# Designing a nanobody against a bacterial VOC domain-containing protein

Target, a bacterial VOC domain-containing protein: MKLNGKLDYLELPATGGTLDSVKSFYSAAFSWSFTDYGPTYSAFAEGLDGGFQADAGEAPAKPLPVLYCENLEETLDAVESAGGTIVKPIFAFPGGRRFHFTDPAGNELAVWGY

Starting nanobody, numbered sequentially like the target: QVQLQESGGGTVQPGGSLKLSCSAAPESGYIINAMGWFRQAPGQEREFVAGIRLEDGRTYYADSVKGRFTISRDNAMNAVYLQMNSVKAEDTAVYYCAAEVAPPGYSFGYGAEYWGQGTQVTVSS

Here is the predicted structure of the unmutated complex.
Amino acid sequence: MKLNGKLDYLELPATGGTLDSVKSFYSAAFSWSFTDYGPTYSAFAEGLDGGFQADAGEAPAKPLPVLYCENLEETLDAVESAGGTIVKPIFAFPGGRRFHFTDPAGNELAVWGY
Amino acid sequence: QVQLQESGGGTVQPGGSLKLSCSAAPESGYIINAMGWFRQAPGQEREFVAGIRLEDGRTYYADSVKGRFTISRDNAMNAVYLQMNSVKAEDTAVYYCAAEVAPPGYSFGYGAEYWGQGTQVTVSS
């Protein structure tokens, strides 16, 4: 169940040919299991849903926490009003919409919804 | 890779109706999580029209088409449809089908987005 304003997903980078290495690492160290979605993306559900993005053009630079919201425009306004900086404005994709921001400490997060 | 084929475009009078179809042919290992329609009028950026999640059938629409357009799906055929009712001159555009490959229950624009070649819809008297 997706809850407004809550953490929903964690995306991690695995560029530079490291996707198989990180899958092996988490499997060996923590017994994680993975499901592949194409050759460059591997997802896990190990307490928080998440995935490793190996495509250099799509991968975040650092671990990317993703929040869910019911109203993207209202949430974007609230982020800015609270002192955040929008680094990727709202954009649409077939299953929803998303934006990215940095908080006052400089951490990048994404927010998604419909 | 995912290949998409749109059909159903054409000329329609203002106030009329038109139905667009899109079928998807994903290669092995490509699981389509969502499909949708975007459109582009001359001199404009491509804009979102409607989307549907294939897992649960949840739909969502751009404000400009809400109440007039309906997206629907046929998961057995990897197909979606756009029923366009009460069309206006401003609906004139090339309509593109799009598909997203992503984990079930998530639609973030992650993975690969795939696009059809487009089908022209012209609203004119």

All structures and binding effects here come from computation rather than experiment.

## Round 1

Problem: What does R53→Q + S107→P do to the starting nanobody?

Solution: The pair is predicted to be beneficial and becomes the parent sequence. In CDR2, Q53 still lies against target Y114, but its hydrogen bond moves from that residue to the target's G95 backbone. In CDR3, P107 keeps serine's contacts with target F93 and G95 and adds W112, plausibly because a nonpolar ring suits these aromatics.

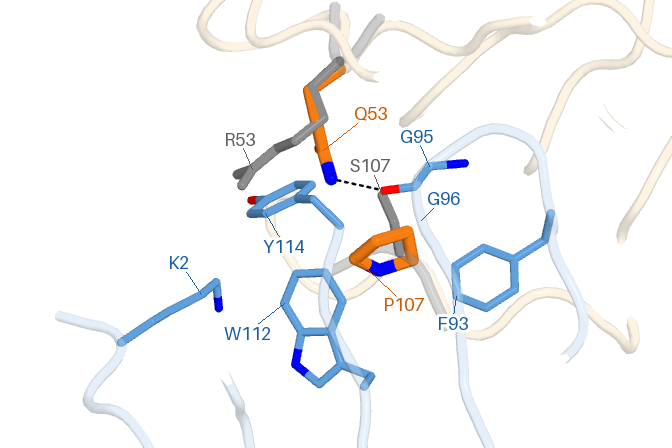
R53→Q + S107→P near target F93, G95, W112 and Y114, with old side chains gray, new ones orange and target residues blue. Each close-up shows one of several predicted models, with close polar atoms joined by dashes; the discussion ignores those that don't recur across predictions.

## Round 2

Problem: How does G51→A + E113→P fare?

Solution: It underperforms badly in silico and is dropped. Binder G51 (CDR2) and E113 (CDR3) only graze target P94, and the variant cannot be placed reliably, so contacts offer little explanation.

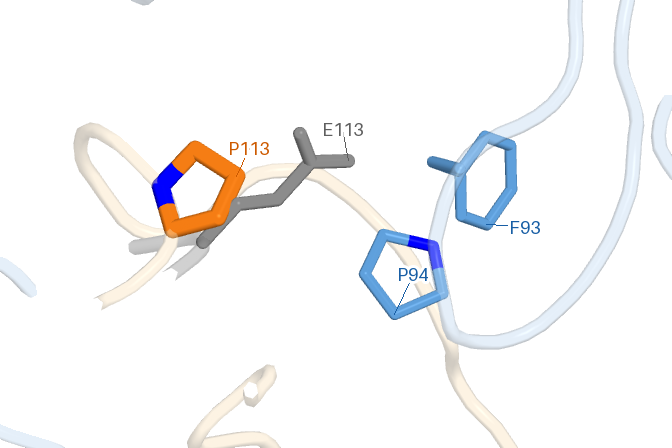
E113→P beside target F93 and P94.

## Round 3

Problem: What follows from R58→Y + P103→I?

Solution: The predicted effect is negative, so the parent sequence stays. Binder R58 rests on target Y114, and P103 nestles against target Y37, Y41 and A43. The new pose is uncertain, but losing proline may loosen CDR3.

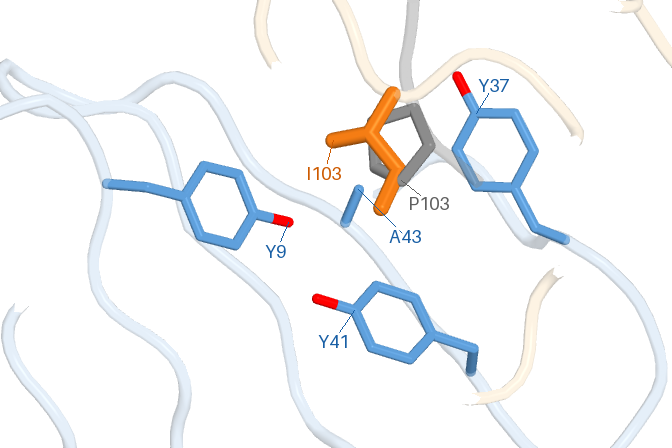
P103→I among target Y9, Y37, Y41 and A43.

## Round 4

Problem: What about G51→M + G105→R?

Solution: This variant is far less likely to bind, by the model, and is discarded. Binder G51 brushes target P94, while the G105 backbone hydrogen-bonds to target K2. No dependable pose emerges. Both replacements of G51 accompany large setbacks, hinting at limited room, though neither is tested alone.

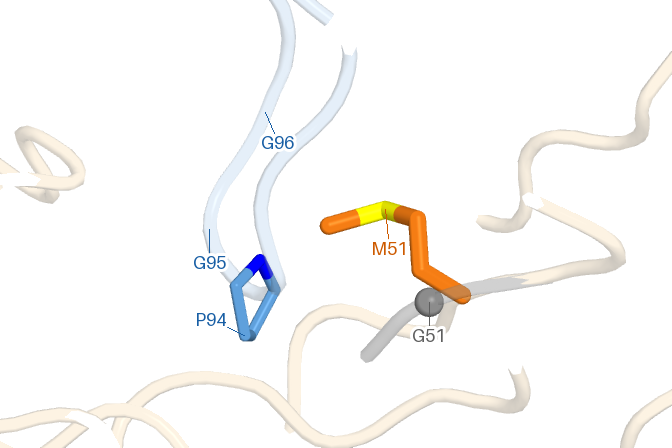
G51→M near target P94, G95 and G96.

## Round 5

Problem: How does E100→V + P107→S compare with the parent sequence?

Solution: It is expected to reduce affinity and is set aside. Binder E100 sits against target P94, and P107 against target F93, G95 and W112. The variant's placement is unclear, though the result fits proline having helped in round 1.

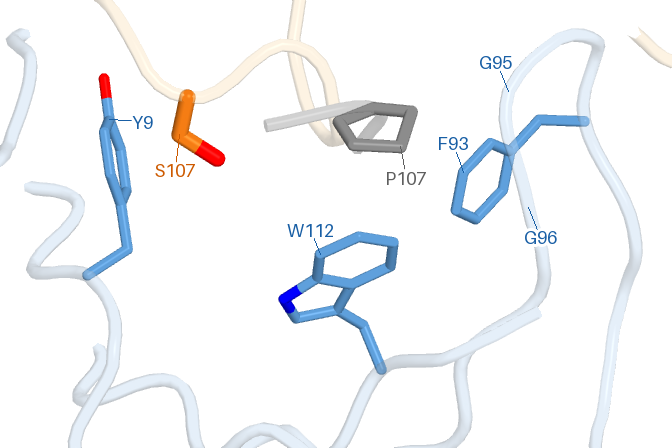
P107→S, overlaid on the earlier pose, near target Y9, F93 and W112.

## Round 6

Problem: What happens with A102→D + F108→G in CDR3?

Solution: The pair is predicted to be deleterious and is not kept. Binder A102 skims target Y37, while F108 leans on target Y9 and hydrogen-bonds through its backbone to target R98. The new pose is unresolved, but removing a large hydrophobic side chain is a plausible cost.

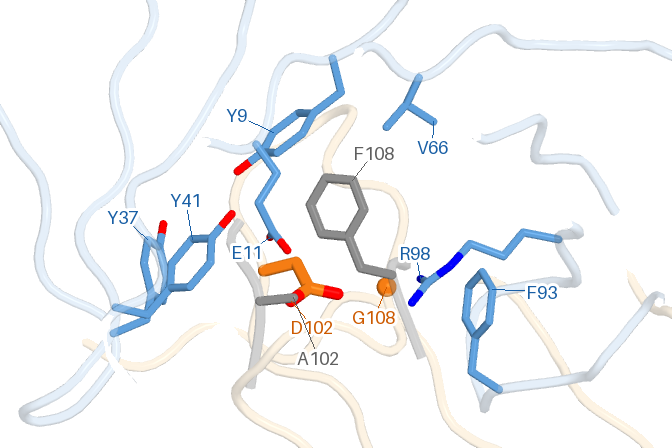
A102→D + F108→G near target Y9, Y37 and R98.

## Round 7

Problem: What is the effect of R58→S + G111→A?

Solution: The variant underperforms in silico, leaving the parent sequence in place. Binder G111 hardly meets target Q53, whereas R58 lies along target Y114. Without a trustworthy pose, one can only suspect that serine is too short to replace that contact.

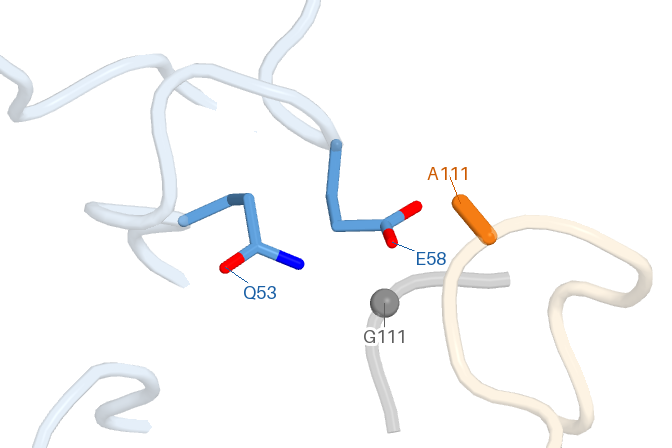
G111→A near target Q53 and E58.

## Round 8

Problem: What does P104→V do alone?

Solution: It is expected to reduce affinity and is dropped. Binder P104 presses against target Y37, which valine scarcely reaches, and binder Y60 loses its packing on target P94. Proline probably provides both a surface for the tyrosine ring and a steady loop shape.

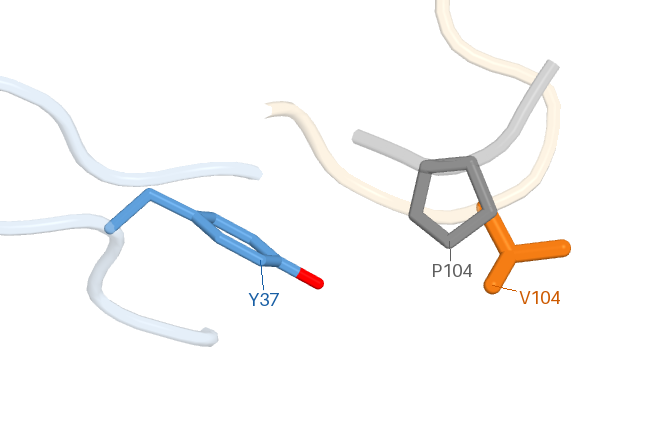
P104→V beside target Y37.

## Round 9

Problem: How does F108→L fare alone?

Solution: The predicted effect is positive, and leucine enters the parent sequence. The backbone hydrogen bond to target R98 survives, while the side chain moves from target Y9 to Y41. A smaller, more flexible hydrophobic group may settle more easily among these rings.

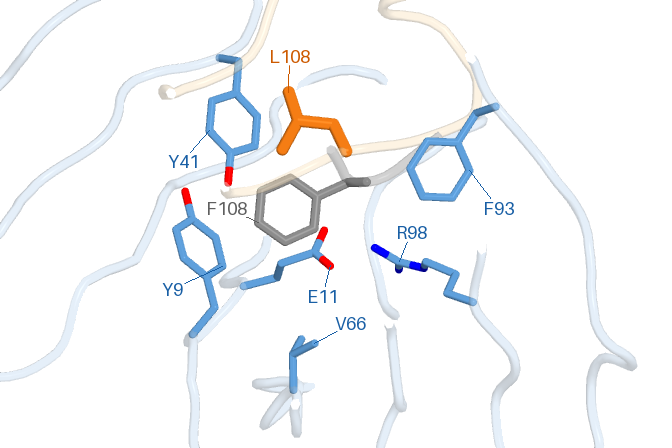
F108→L near target Y9, Y41 and R98.

## Round 10

Problem: What comes of L108→F + Y110→R?

Solution: The variant is less likely to bind, by the model, and is discarded. Binder F108 still meets target Y41 but lacks the bond to target R98. Binder R110 keeps tyrosine's contact with target E58 and loses F91, while binder G111 loses its hydrogen bond to E58. The missing bonds may explain the decline.

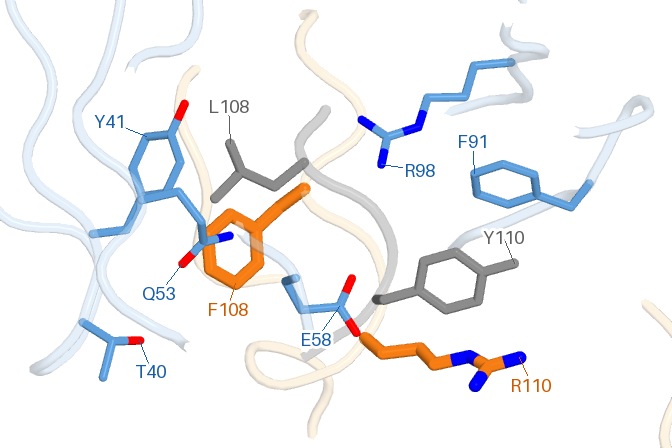
L108→F + Y110→R near target Y41, E58, F91 and R98.

## Round 11

Problem: How does V101→F + E113→G compare?

Solution: It is predicted to be strongly deleterious, so the parent sequence stands. Binder V101 contacts target Y37, and E113 now lies against target F93 and P94. The variant has no reliable placement; crowding at 101 or lost packing at 113 could be responsible.

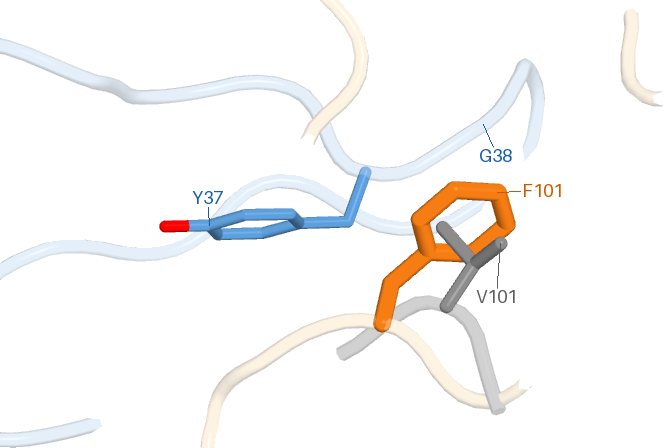
V101→F beside target Y37 and G38.

## Round 12

Problem: What does A102→D + P104→Y bring?

Solution: The predicted effect is sharply negative, and the pair is dropped. Binder A102 sits at the edge of target Y37, with P104 firmly against it. Although the new pose is uncertain, the result echoes round 8 in suggesting that proline suits 104.

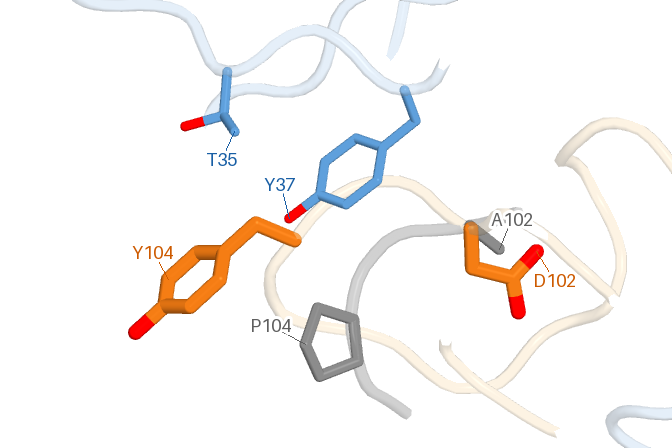
A102→D + P104→Y, overlaid on the earlier pose, near target T35 and Y37.

## Round 13

Problem: What happens with Y60→H + Y110→G?

Solution: This variant outperforms in silico and becomes the parent sequence. Binder Y60 hydrogen-bonds to the target's P94 backbone; H60 instead bonds to the backbone of target F93 and G96, while binder I52 gains a backbone bond with P94. Binder G110 gives up target F91 and only brushes E58. Closer pairing with the target's loop may outweigh that loss.

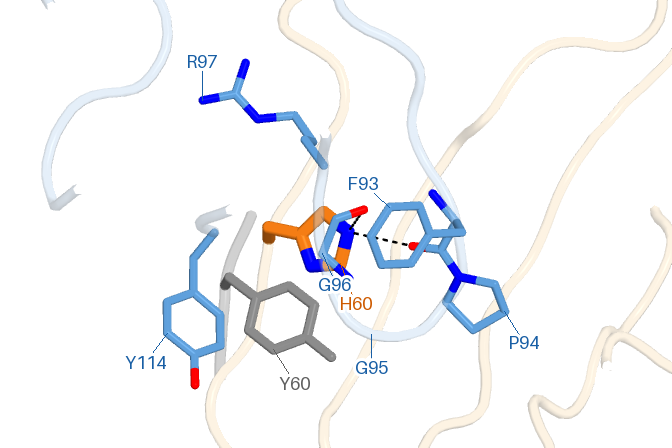
Y60→H beside target F93, P94, G95, G96 and Y114.

## Round 14

Problem: What is the effect of I31→A + A102→G?

Solution: The pair is expected to enhance affinity and is carried forward. In CDR1, A31 contacts target Y37 as isoleucine does, and position 102 remains marginal. Binder Q53 gains a hydrogen bond to target Y114, but the edited residues' own contacts do not explain the improvement.

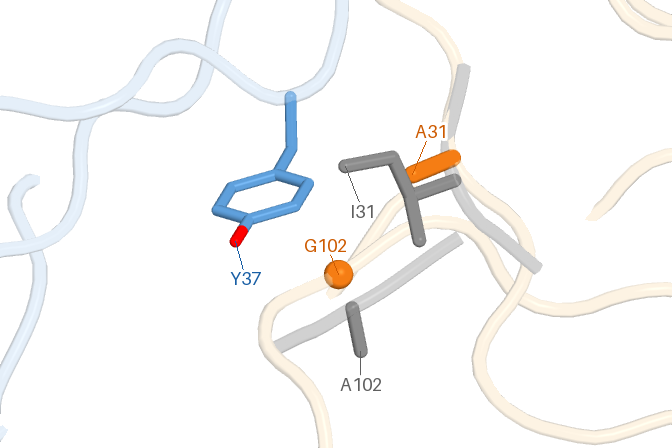
I31→A + A102→G beside target Y37.

## Round 15

Problem: How does L108→F + G109→R fare?

Solution: It is predicted to be neutral, and the parent sequence is retained. Binder L108 now meets target Y9, V66 and W112; phenylalanine meets Y9 and Y41, keeping the bond to R98. Binder R109 adds packing on target F91 and F93, while P104 slips off target Y37. Gains and losses may cancel.

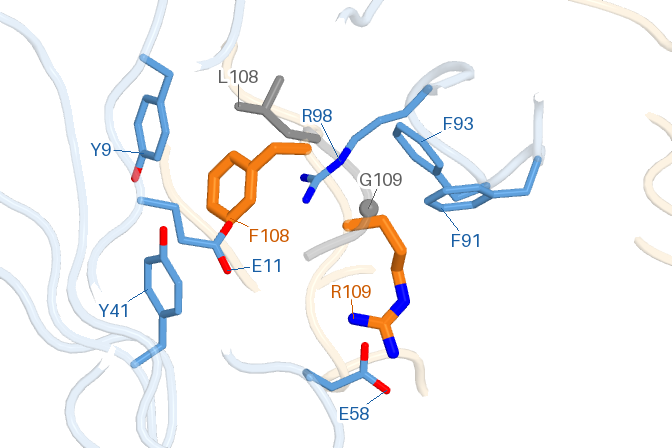
L108→F + G109→R near target Y9, Y41, F91, F93 and R98.

## Round 16

Problem: What follows from G29→W + G111→P?

Solution: The variant is more likely to bind, by the model, and becomes the parent sequence. Binder G29 shares a backbone hydrogen bond with target G38, whereas W29 makes no lasting contact, and binder Y30 and A31 also pull away. Binder P111 only grazes target P94, yet Y106 gains a hydrogen bond to target E11 and packing on Y41, and P107 reaches target Y9. The benefit seems indirect, perhaps from a reseated CDR3.

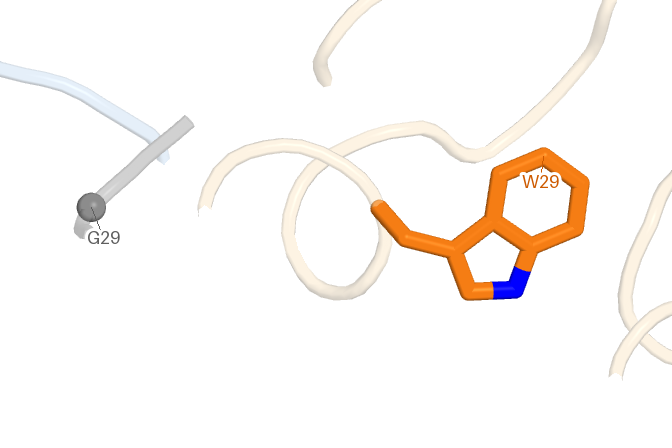
G29→W, with the old binder overlaid on the new pose and no target residue close enough to draw.

## Round 17

Problem: What does V101→E + Y106→G do?

Solution: It is expected to reduce affinity greatly and is discarded. Binder E101 barely reaches target Y37, where valine sits snugly. Binder G106 forfeits tyrosine's packing on target Y9 and Y41 and its bond to E11, and L108 loses target E11, L64 and V66. Together, the edits probably unseat CDR3.

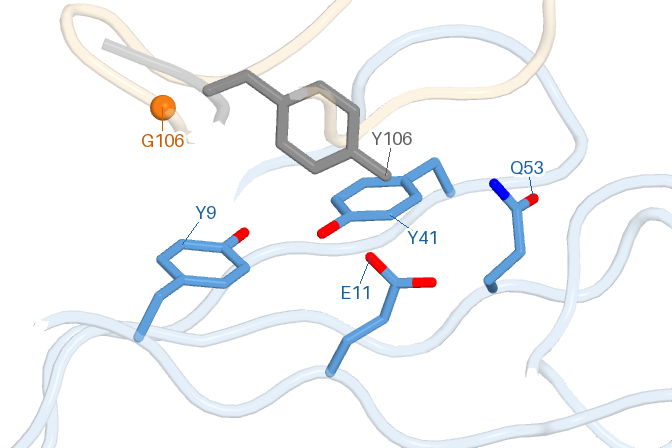
Y106→G near target Y9, E11 and Y41.

## The final design

The best design comes from round 16. It carries G29→W + I31→A + R53→Q + Y60→H + A102→G + S107→P + F108→L + Y110→G + G111→P, has a confidently modelled interface, and far outperforms the start in silico.

Final sequence: QVQLQESGGGTVQPGGSLKLSCSAAPESWYAINAMGWFRQAPGQEREFVAGIQLEDGRTHYADSVKGRFTISRDNAMNAVYLQMNSVKAEDTAVYYCAAEVGPPGYPLGGPAEYWGQGTQVTVSS

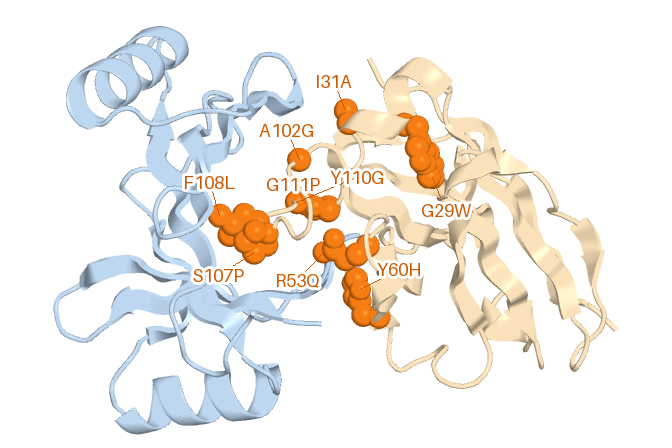
The final complex, with the target pale blue, the binder pale orange and side chains that differ from the start as orange spheres.

## What the predictions favor

Along the target's strands, the predictions favor a largely nonpolar CDR3. Binder V101, P103 and P104 cover target Y37, while Y106 offers a ring to target Y9 and Y41 and a hydrogen bond to E11. Binder P107 meets target Y9, V66 and W112, L108 reaches L64 and V66, and the backbone of binder residues 107–109 bonds to target R98.

Around target F93–G96, they favor backbone hydrogen bonds from binder I52 and the polar Q53 and H60, supported by binder F38 and E100 against target P94 and binder R58 against target Y114.

They disfavor valine at binder 104 and favor leucine over phenylalanine at 108, the only edits tested alone. Paired edits also caution against enlarging binder G51, placing aspartate at 102, stripping the side chain from 106 or 108, and replacing R58, V101, P103, P107 or E113.